# Varying a nanobody against an archaeal ribosomal protein

The target was a ribosomal protein eL8/eL30/eS12/Gadd45 domain-containing protein from Nitrososphaeria: MNEKKLGKVLKDAANNNKIKTGFKEVSQYIKGTKLLVISKSLPEDSEEKLRRIAEEGKVTVINYPGNSVSLGRLCSLSYGTSVVSLKNVTDEEINDITS

The starting binder was a 126-residue nanobody: QVQLVESGGGLVQPGGSLRLSCVASGFTRSRFVFSDFGWFRQAPGKEREGLSRILAGGSGYTSYSDSVKGRFTISRDNAKNTVYLQMNSLKPEDTAVYYCARSSISIFTLEAYDYWGQGTQVTVSS

Predicted starting complex, target first:
């Protein structure tokens, strides 16, 4: 996983208001999600629910080893978040992150 | 050097059980915990098939192919950097080389797995 490319994609999405953050918002907008990024701070019950939904929808999930503060910082948000999702990411961008 | 080493294969009768181990040598504890692991198998003349995976994170989320669901159980021991596959009710069609593999992403494709073990032979025969 290429963290620099992940960071660029997340920052661009946040700047364009194309990012969903936190369990409730990510869950509400899960239909059509292309990329899901889960931090170690996501509570186990929430994590299990999102991973099940992502598997059923064949959503690409990034296992981010940082906490919610680090993930928020990676997105250039003014707040921490335990999970983020994107709909407007291309297959090429996903391949660049996952190669 | 980072590598995955499988063990526990062998010859077993139909209906028997085996427990496979996969040691993630050279992984830090953190890298191991934030990795997905999968078990795969390949019989002669067939494509490699995914059997089970255990995802990163604290939930211990697992999934299984229909061919092994209910018979095989994947687990991990984060203290030992080891992944296990408990195989019960074995059948002749389970005969294959079994591989463990690692990924930092949760997608179900062979390309997602960037580390592969050398494999361990499992033979189910009378």
């Amino acid at each position: 996983m290429n963290e620099k490319k992940l960071g660029k994609v997340l920052k661009d999405a946040a700047n364009n208001n194309k990012i969903k953050t936190g369990f409730k918002e990510v869950s509400q907008y899960i239909k059509g999600t292309k990329l899901l990024v889960i931090s170690k701070s996501l509570p186990e019950d929430s994590e299990e629910k999102l991973r099940r939904i992502a598997e059923e929808g064949k959503v690409t999930v990034i296992n981010y080893p940082g906490n919610s503060v680090s993930l928020g910082r990676l997105c250039s948000l003014s707040y921490g978040t335990s999970v983020v999702s994107l709909k407007n990411v291309t297959d090429e961008e996903i391949n660049d992150i996952t190669s | 050097q980072v590598q995955l080493v499988e063990s526990g294969g062998g010859l077993v009768q139909p209906g028997g059980s085996l427990r496979l181990s996969c040691v993630a040598s050279g992984f830090t504890r953190s890298r191991f915990v934030f990795s997905d692991f999968g078990w795969f198998r390949q019989a002669p003349g067939k494509e490699r098939e995914g059997l089970s995976r255990i995802l990163a994170g604290g939930s211990g989320y697992t999934s299984y192919s229909d061919s092994v669901k209910g018979r095989f159980t994947i687990s991990r021991d984060n203290a030992k950097n080891t992944v296990y596959l408990q195989m019960n009710s074995l059948k002749p069609e389970d005969t294959a080389v079994y591989y463990c593999a690692r990924s930092s992403i949760s997608i179900f494709t062979l390309e997602a797995y960037d580390y592969w073990g050398q494999g361990t032979q499992v033979t189910v025969s009378s």

The site combined a target strand, Thr60 to Asn63, with a charged helix bearing Glu47, Glu48, Arg51, Arg52 and Glu55. The binder's CDR3 paired with the strand, CDR2 lay against the helix, and CDR1 reached the target's Lys40 loop. Numbering is sequential along each chain and follows no antibody scheme.

All structures and binding effects here were computed, and confirming them would take experiments. Each candidate was compared with the best design so far, the parent sequence.

## 1. Asp36 to Val

In CDR1, Asp36, which hydrogen-bonded to the target's Asn63, became valine. Predicted affinity decreased, and the change was dropped. No reliable binding pose emerged, plausibly because valine's side chain cannot form that bond.

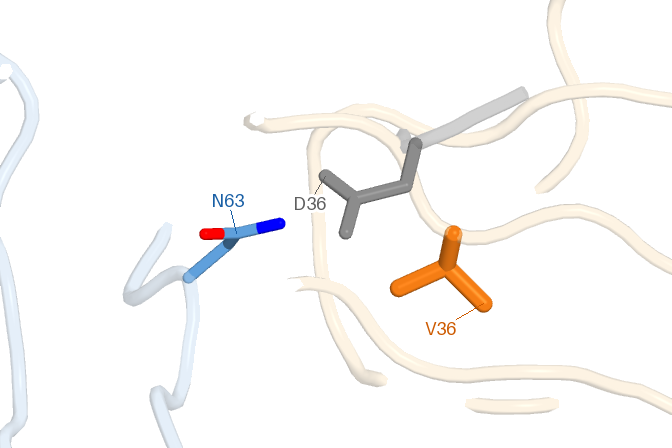
Asp36 to Val beside target Asn63, with the old side chain gray, the new one orange and target residues blue. Dashes in these pictures mark polar contacts in a single prediction; the text counts only contacts that most of the models share.

## 2. Gly58 to Asn and Ser103 to Asn

Two binder residues became asparagine: Gly58, whose backbone bonded to target Glu47, and Ser103, which grazed target Asn63. The pair was predicted to be deleterious and was discarded. The binder could not be placed with confidence, and neither change could be blamed alone.

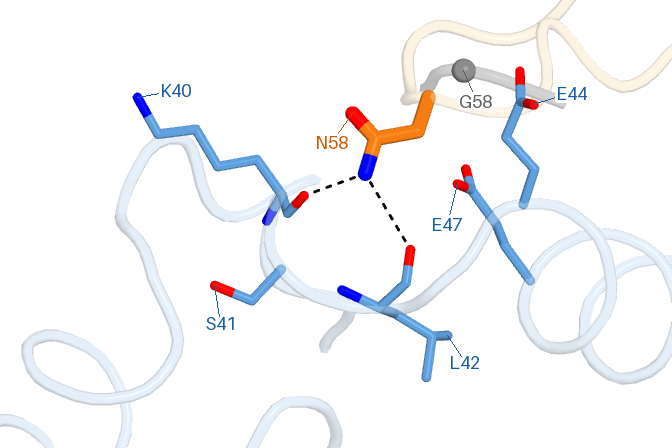
Gly58 to Asn near target Lys40, Glu44 and Glu47.

## 3. Leu55 to Asp and Gly58 to Arg

Binder Leu55, resting against target Arg51, became aspartate, while Gly58, beside target Glu47, became arginine. The combination was predicted to be neutral, so the parent sequence stayed.

Asp55 formed a salt bridge with Arg51. Arg58 kept the Glu47 bond, touched target Glu44 and bonded to the target backbone at Lys40 and Leu42. However, binder Ile107 lost its contact with target Thr60. That loss, or the cost of pulling charges out of water, may have offset the gains.

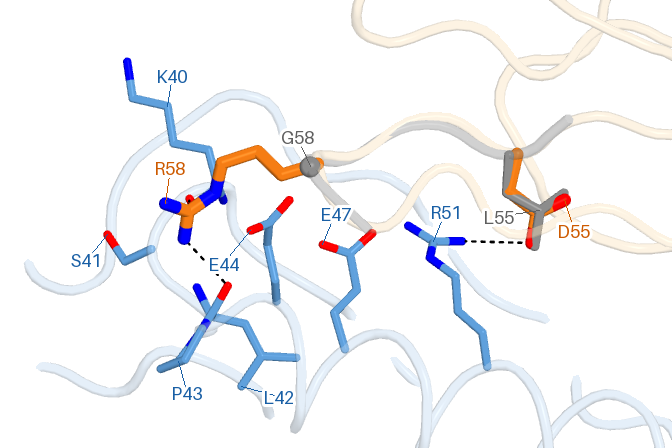
Leu55 to Asp and Gly58 to Arg, with target Lys40, Leu42, Glu44, Glu47 and Arg51.

## 4. Ser106 to Thr

In CDR3, Ser106 lay against target Val61, paired with its backbone and hydrogen-bonded to target Arg51. Threonine left predicted affinity about the same and was not adopted. It preserved the Val61 contacts but lost the Arg51 bond, suggesting that this bond was dispensable.

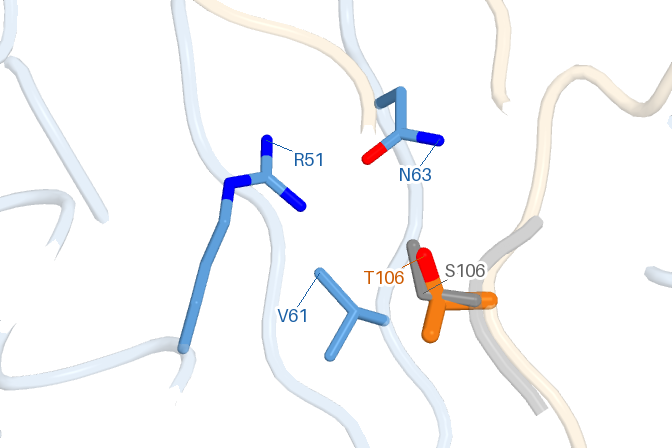
Ser106 to Thr among target Arg51, Val61 and Asn63.

## 5. Ile107 to Tyr

Next door, binder Ile107, which leaned on target Thr60, became tyrosine. The modelled interface deteriorated, and the parent sequence stood. The pose was uncertain, but a large aromatic ring may have been hard to accommodate beside the strand.

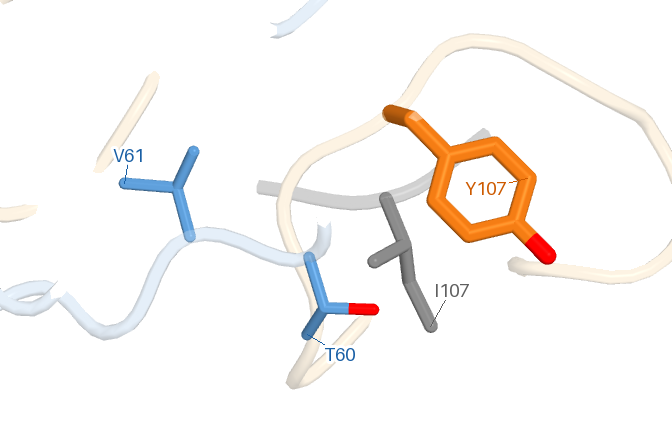
Ile107 to Tyr beside target Thr60 and Val61.

## 6. Ile107 to Leu

What about leucine at the same contact with target Thr60? This change was predicted to be neutral and was not kept. Leu107 only brushed Thr60, so close packing seemed unnecessary, at least for an aliphatic residue of similar size.

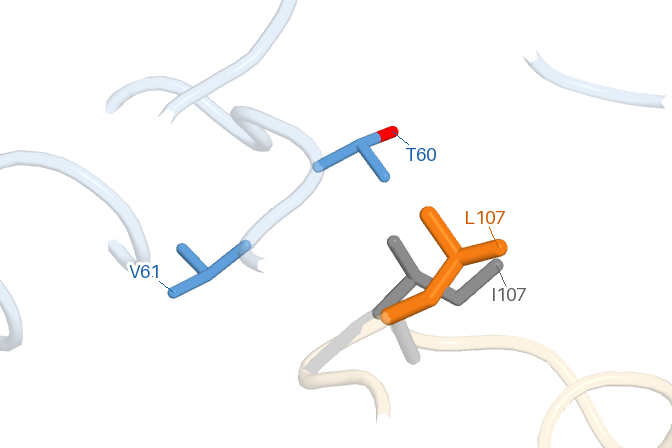
Ile107 to Leu beside target Thr60 and Val61.

## 7. Phe34 to Leu

Back in CDR1, Phe34 sat against target Lys40 and Pro65. With leucine in its place, predicted affinity decreased, so phenylalanine stayed. No dependable pose was found. Leucine may have fitted this surface less well than the flat ring.

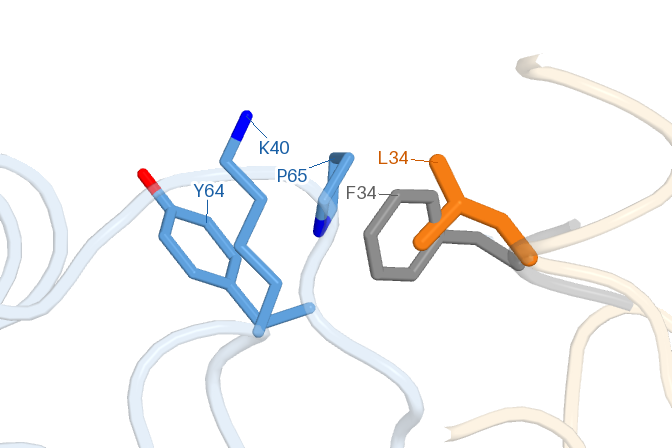
Phe34 to Leu near target Lys40, Tyr64 and Pro65.

## 8. Ser106 to Val

Binder Ser106, the partner of target Val61 and Arg51, now became valine. The change was predicted to be deleterious and was set aside, with the binding geometry unresolved. Valine resembles the tolerated threonine but has a methyl in place of the hydroxyl. Polarity therefore seemed to matter here, even without the Arg51 bond.

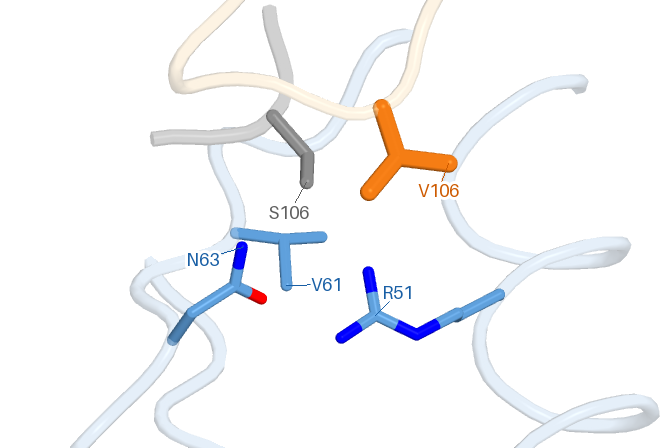
Ser106 to Val among target Arg51, Val61 and Asn63.

## 9. Phe34 to Val

This candidate replaced binder Phe34, the ring against target Lys40 and Pro65, with valine. Predicted affinity was essentially unchanged, and the parent sequence remained. Val34 touched Pro65 but no longer Lys40, and binder Ser106 lost its bond to target Arg51. The ring thus appeared optional, though the contacts did not explain why valine fared better than leucine.

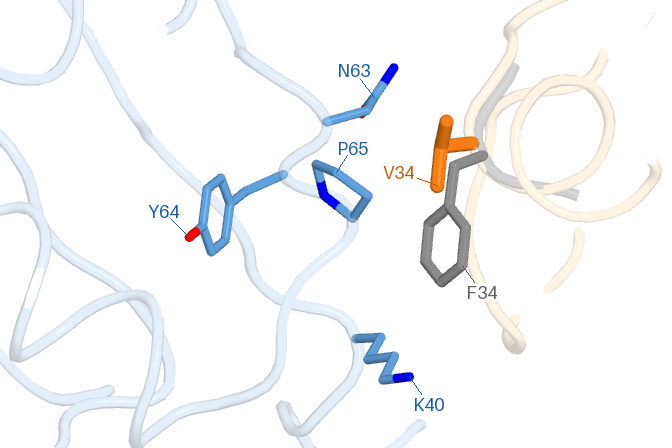
Phe34 to Val near target Lys40, Asn63, Tyr64 and Pro65.

## 10. Asp36 to Tyr

Binder Asp36, hydrogen-bonded to target Asn63, was exchanged for tyrosine. The modelled interface deteriorated, and aspartate was retained. As with valine there, no trustworthy pose resulted, suggesting a need for a short polar side chain.

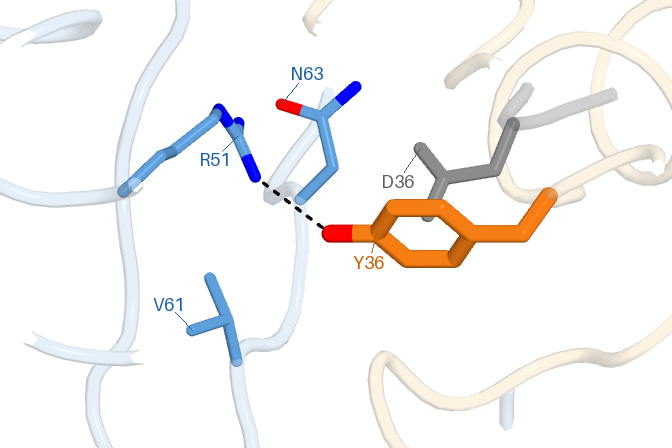
Asp36 to Tyr near target Arg51, Val61 and Asn63.

## 11. Gly58 to Leu and Ser106 to Val

Leucine replaced binder Gly58, at target Glu47, and valine replaced binder Ser106, at target Val61 and Arg51. Predicted affinity decreased, and both changes were dropped. The binder's placement was unclear. Val106 had been unfavorable alone and could account for the result, leaving the effect of Leu58 unknown.

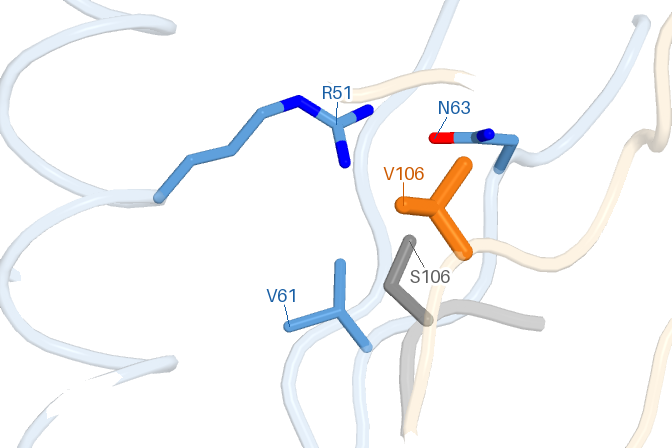
Ser106 to Val, with target Arg51, Val61 and Asn63.

## 12. Tyr61 to Val and Phe108 to Trp

The binder's Tyr61, which lay across target Arg51, Arg52 and Glu55 and hydrogen-bonded to the last, became valine. Binder Phe108, with no lasting target contact, became tryptophan. The modelled interface improved, and this candidate became the parent sequence.

Binder Val61 touched only Arg52, and Trp108 skimmed Glu55. Farther away, binder Ser30 gained a hydrogen bond to target Lys40, and binder Phe34 traded target Pro65 for Ile38 and Ser39. Binder Ser106 lost its Arg51 bond. The nanobody may have settled into a position that suited CDR1, but neither change could take sole credit.

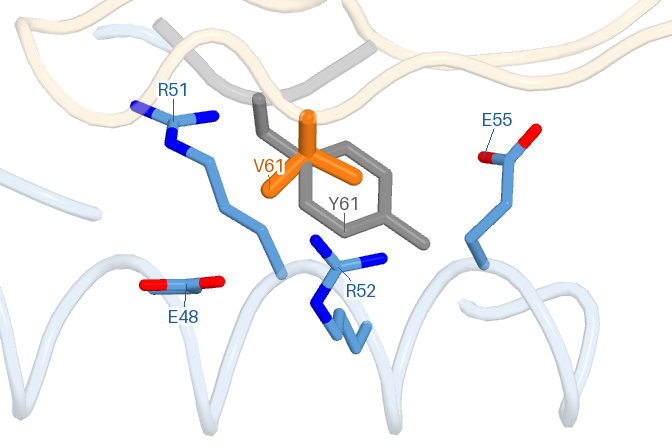
Tyr61 to Val facing target Glu48, Arg51, Arg52 and Glu55.

## 13. Arg31 to Ser

In CDR1, Arg31 made no consistent contact with the target and was shortened to serine. Predicted affinity increased, and the change was carried forward. Ser31 made no regular contact either, so the contacts left this gain unexplained.

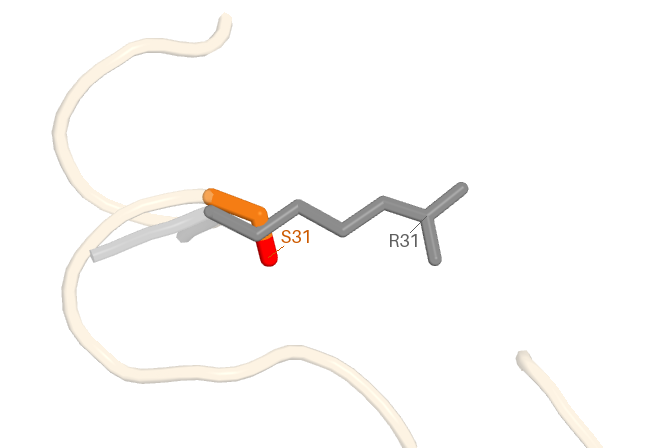
Arg31 to Ser, with no target residue close enough to draw.

## 14. Phe34 to His and Gly57 to Ala

By now, binder Phe34 nestled among target Ile38, Ser39, Lys40, Asn63 and Tyr64. It became histidine, while binder Gly57, just reaching target Glu47, became alanine. Together they were predicted to be deleterious, and neither was kept.

His34 bonded to the backbones of Ile38 and Tyr64, Ala57 rested on Glu47, and binder Ser31 bonded to Lys40. But binder Ala56 lost its backbone bond to target Arg51 and its contact with Asn63, and binder Ser63 lost its bond to target Glu55. These losses, mostly along the helix, may have outweighed the new bonds.

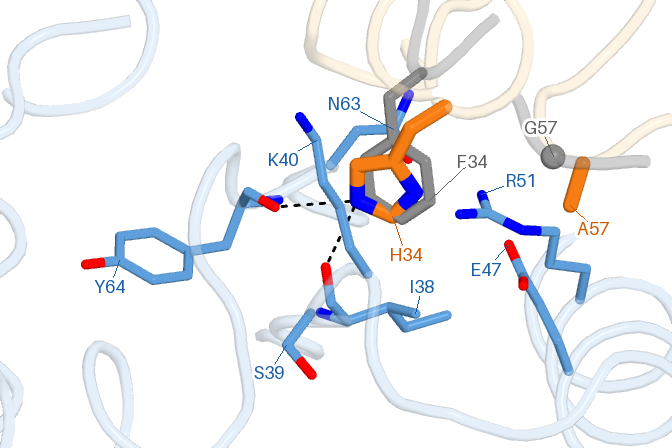
Phe34 to His and Gly57 to Ala, with target Ile38, Lys40, Glu47, Arg51, Asn63 and Tyr64.

## 15. Ala56 to Leu

Binder Ala56, which touched target Asn63 and held target Arg51 through its backbone, became leucine. Predicted affinity decreased sharply, and alanine stayed. No convincing pose remained, probably because the space between helix and strand was too tight for leucine.

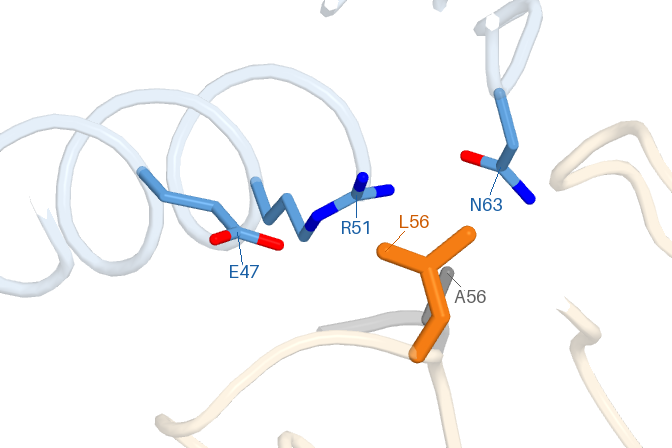
Ala56 to Leu among target Glu47, Arg51 and Asn63.

## 16. Ser59 to Lys

In CDR2, Ser59, at this stage resting against target Glu48, became lysine. The change was predicted to be beneficial and joined the parent sequence. Lys59 still lay against Glu48, while binder Ala56 lost its contact with target Asn63. A positive charge plausibly suited this acidic end of the helix, near target Glu44 and Asp45, although no salt bridge was modelled.

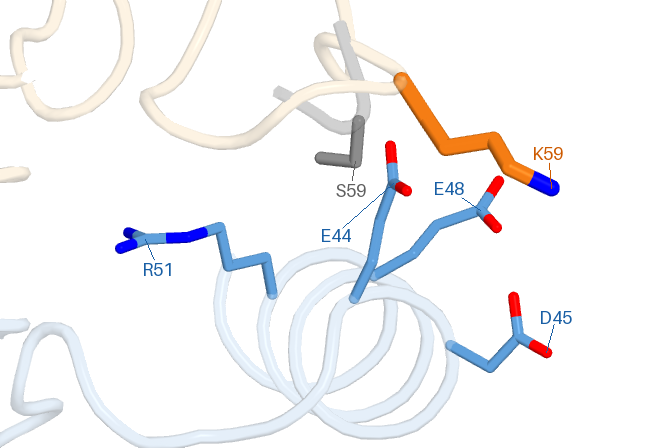
Ser59 to Lys near target Glu44, Asp45, Glu48 and Arg51.

## 17. Arg53 to Asp and Ser106 to Phe

Binder Arg53, salt-bridged to target Glu55, became aspartate, and binder Ser106, paired with target Val61, became phenylalanine. The modelled interface deteriorated severely, and the parent sequence stood. The complex could not be modelled reliably. Aspartate may have repelled Glu55 and phenylalanine may have crowded the strand, but their effects were not separated.

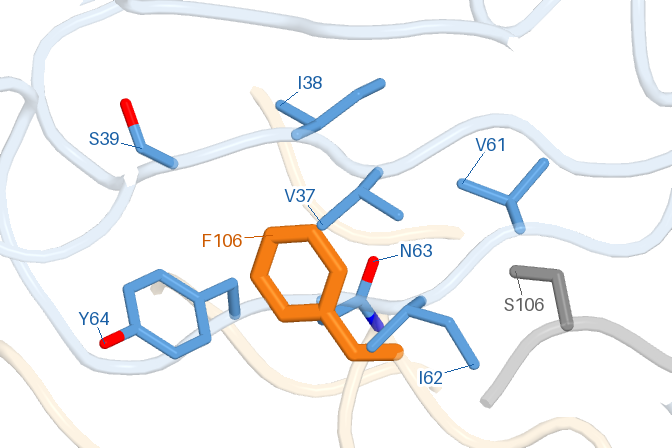
Ser106 to Phe, laid onto the parent sequence's pose, near target Ile38, Val61, Ile62 and Asn63.

## What this target wants from a binder

The best design was candidate 16, carrying Arg31 to Ser, Ser59 to Lys, Tyr61 to Val and Phe108 to Trp: QVQLVESGGGLVQPGGSLRLSCVASGFTRSSFVFSDFGWFRQAPGKEREGLSRILAGGKGVTSYSDSVKGRFTISRDNAKNTVYLQMNSLKPEDTAVYYCARSSISIWTLEAYDYWGQGTQVTVSS

It ranked far above the start, with moderate confidence in its predicted interface.

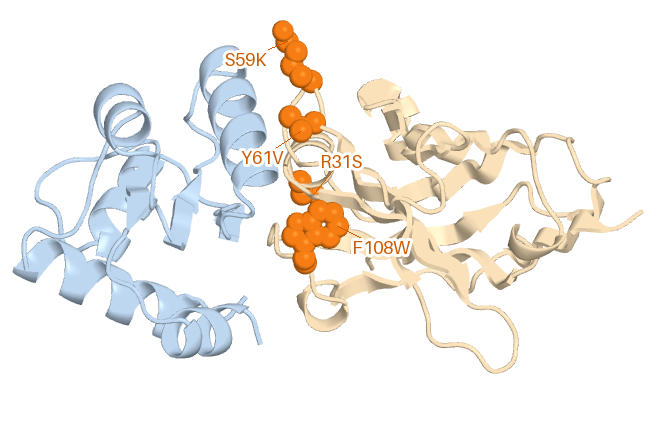
The final complex, with the target pale blue, the binder pale orange and side chains that differ from the start as orange spheres.

Along the strand, the predictions favored backbone pairing of binder Ser104 and Ser106 with target Asn63 and Val61, and hydrophobic binder Ile105 against target Met1, Ile62 and Thr98. Binder position 106 suited a small hydroxyl-bearing residue, and 107 an aliphatic one.

Along the helix, they favored a small binder Ala56, its backbone bonded to target Arg51, and complementary charges: binder Arg53 at target Glu55 and binder Lys59 near target Glu48. The binder's Leu55 and Val61 supplied nonpolar packing, and its framework Ser63 bonded to Glu55.

In CDR1, they favored short, polar Asp36 at target Asn63, with Ser30 and Phe34 at the target's Lys40 loop, although valine was tolerated at 34 in the starting design.

The predictions disfavored leucine at binder position 34 or 56, valine or tyrosine at 36, valine at 106, tyrosine at 107, and the combination of Asp53 with Phe106. New hydrogen bonds were no guarantee of a better modelled interface when existing contacts were lost.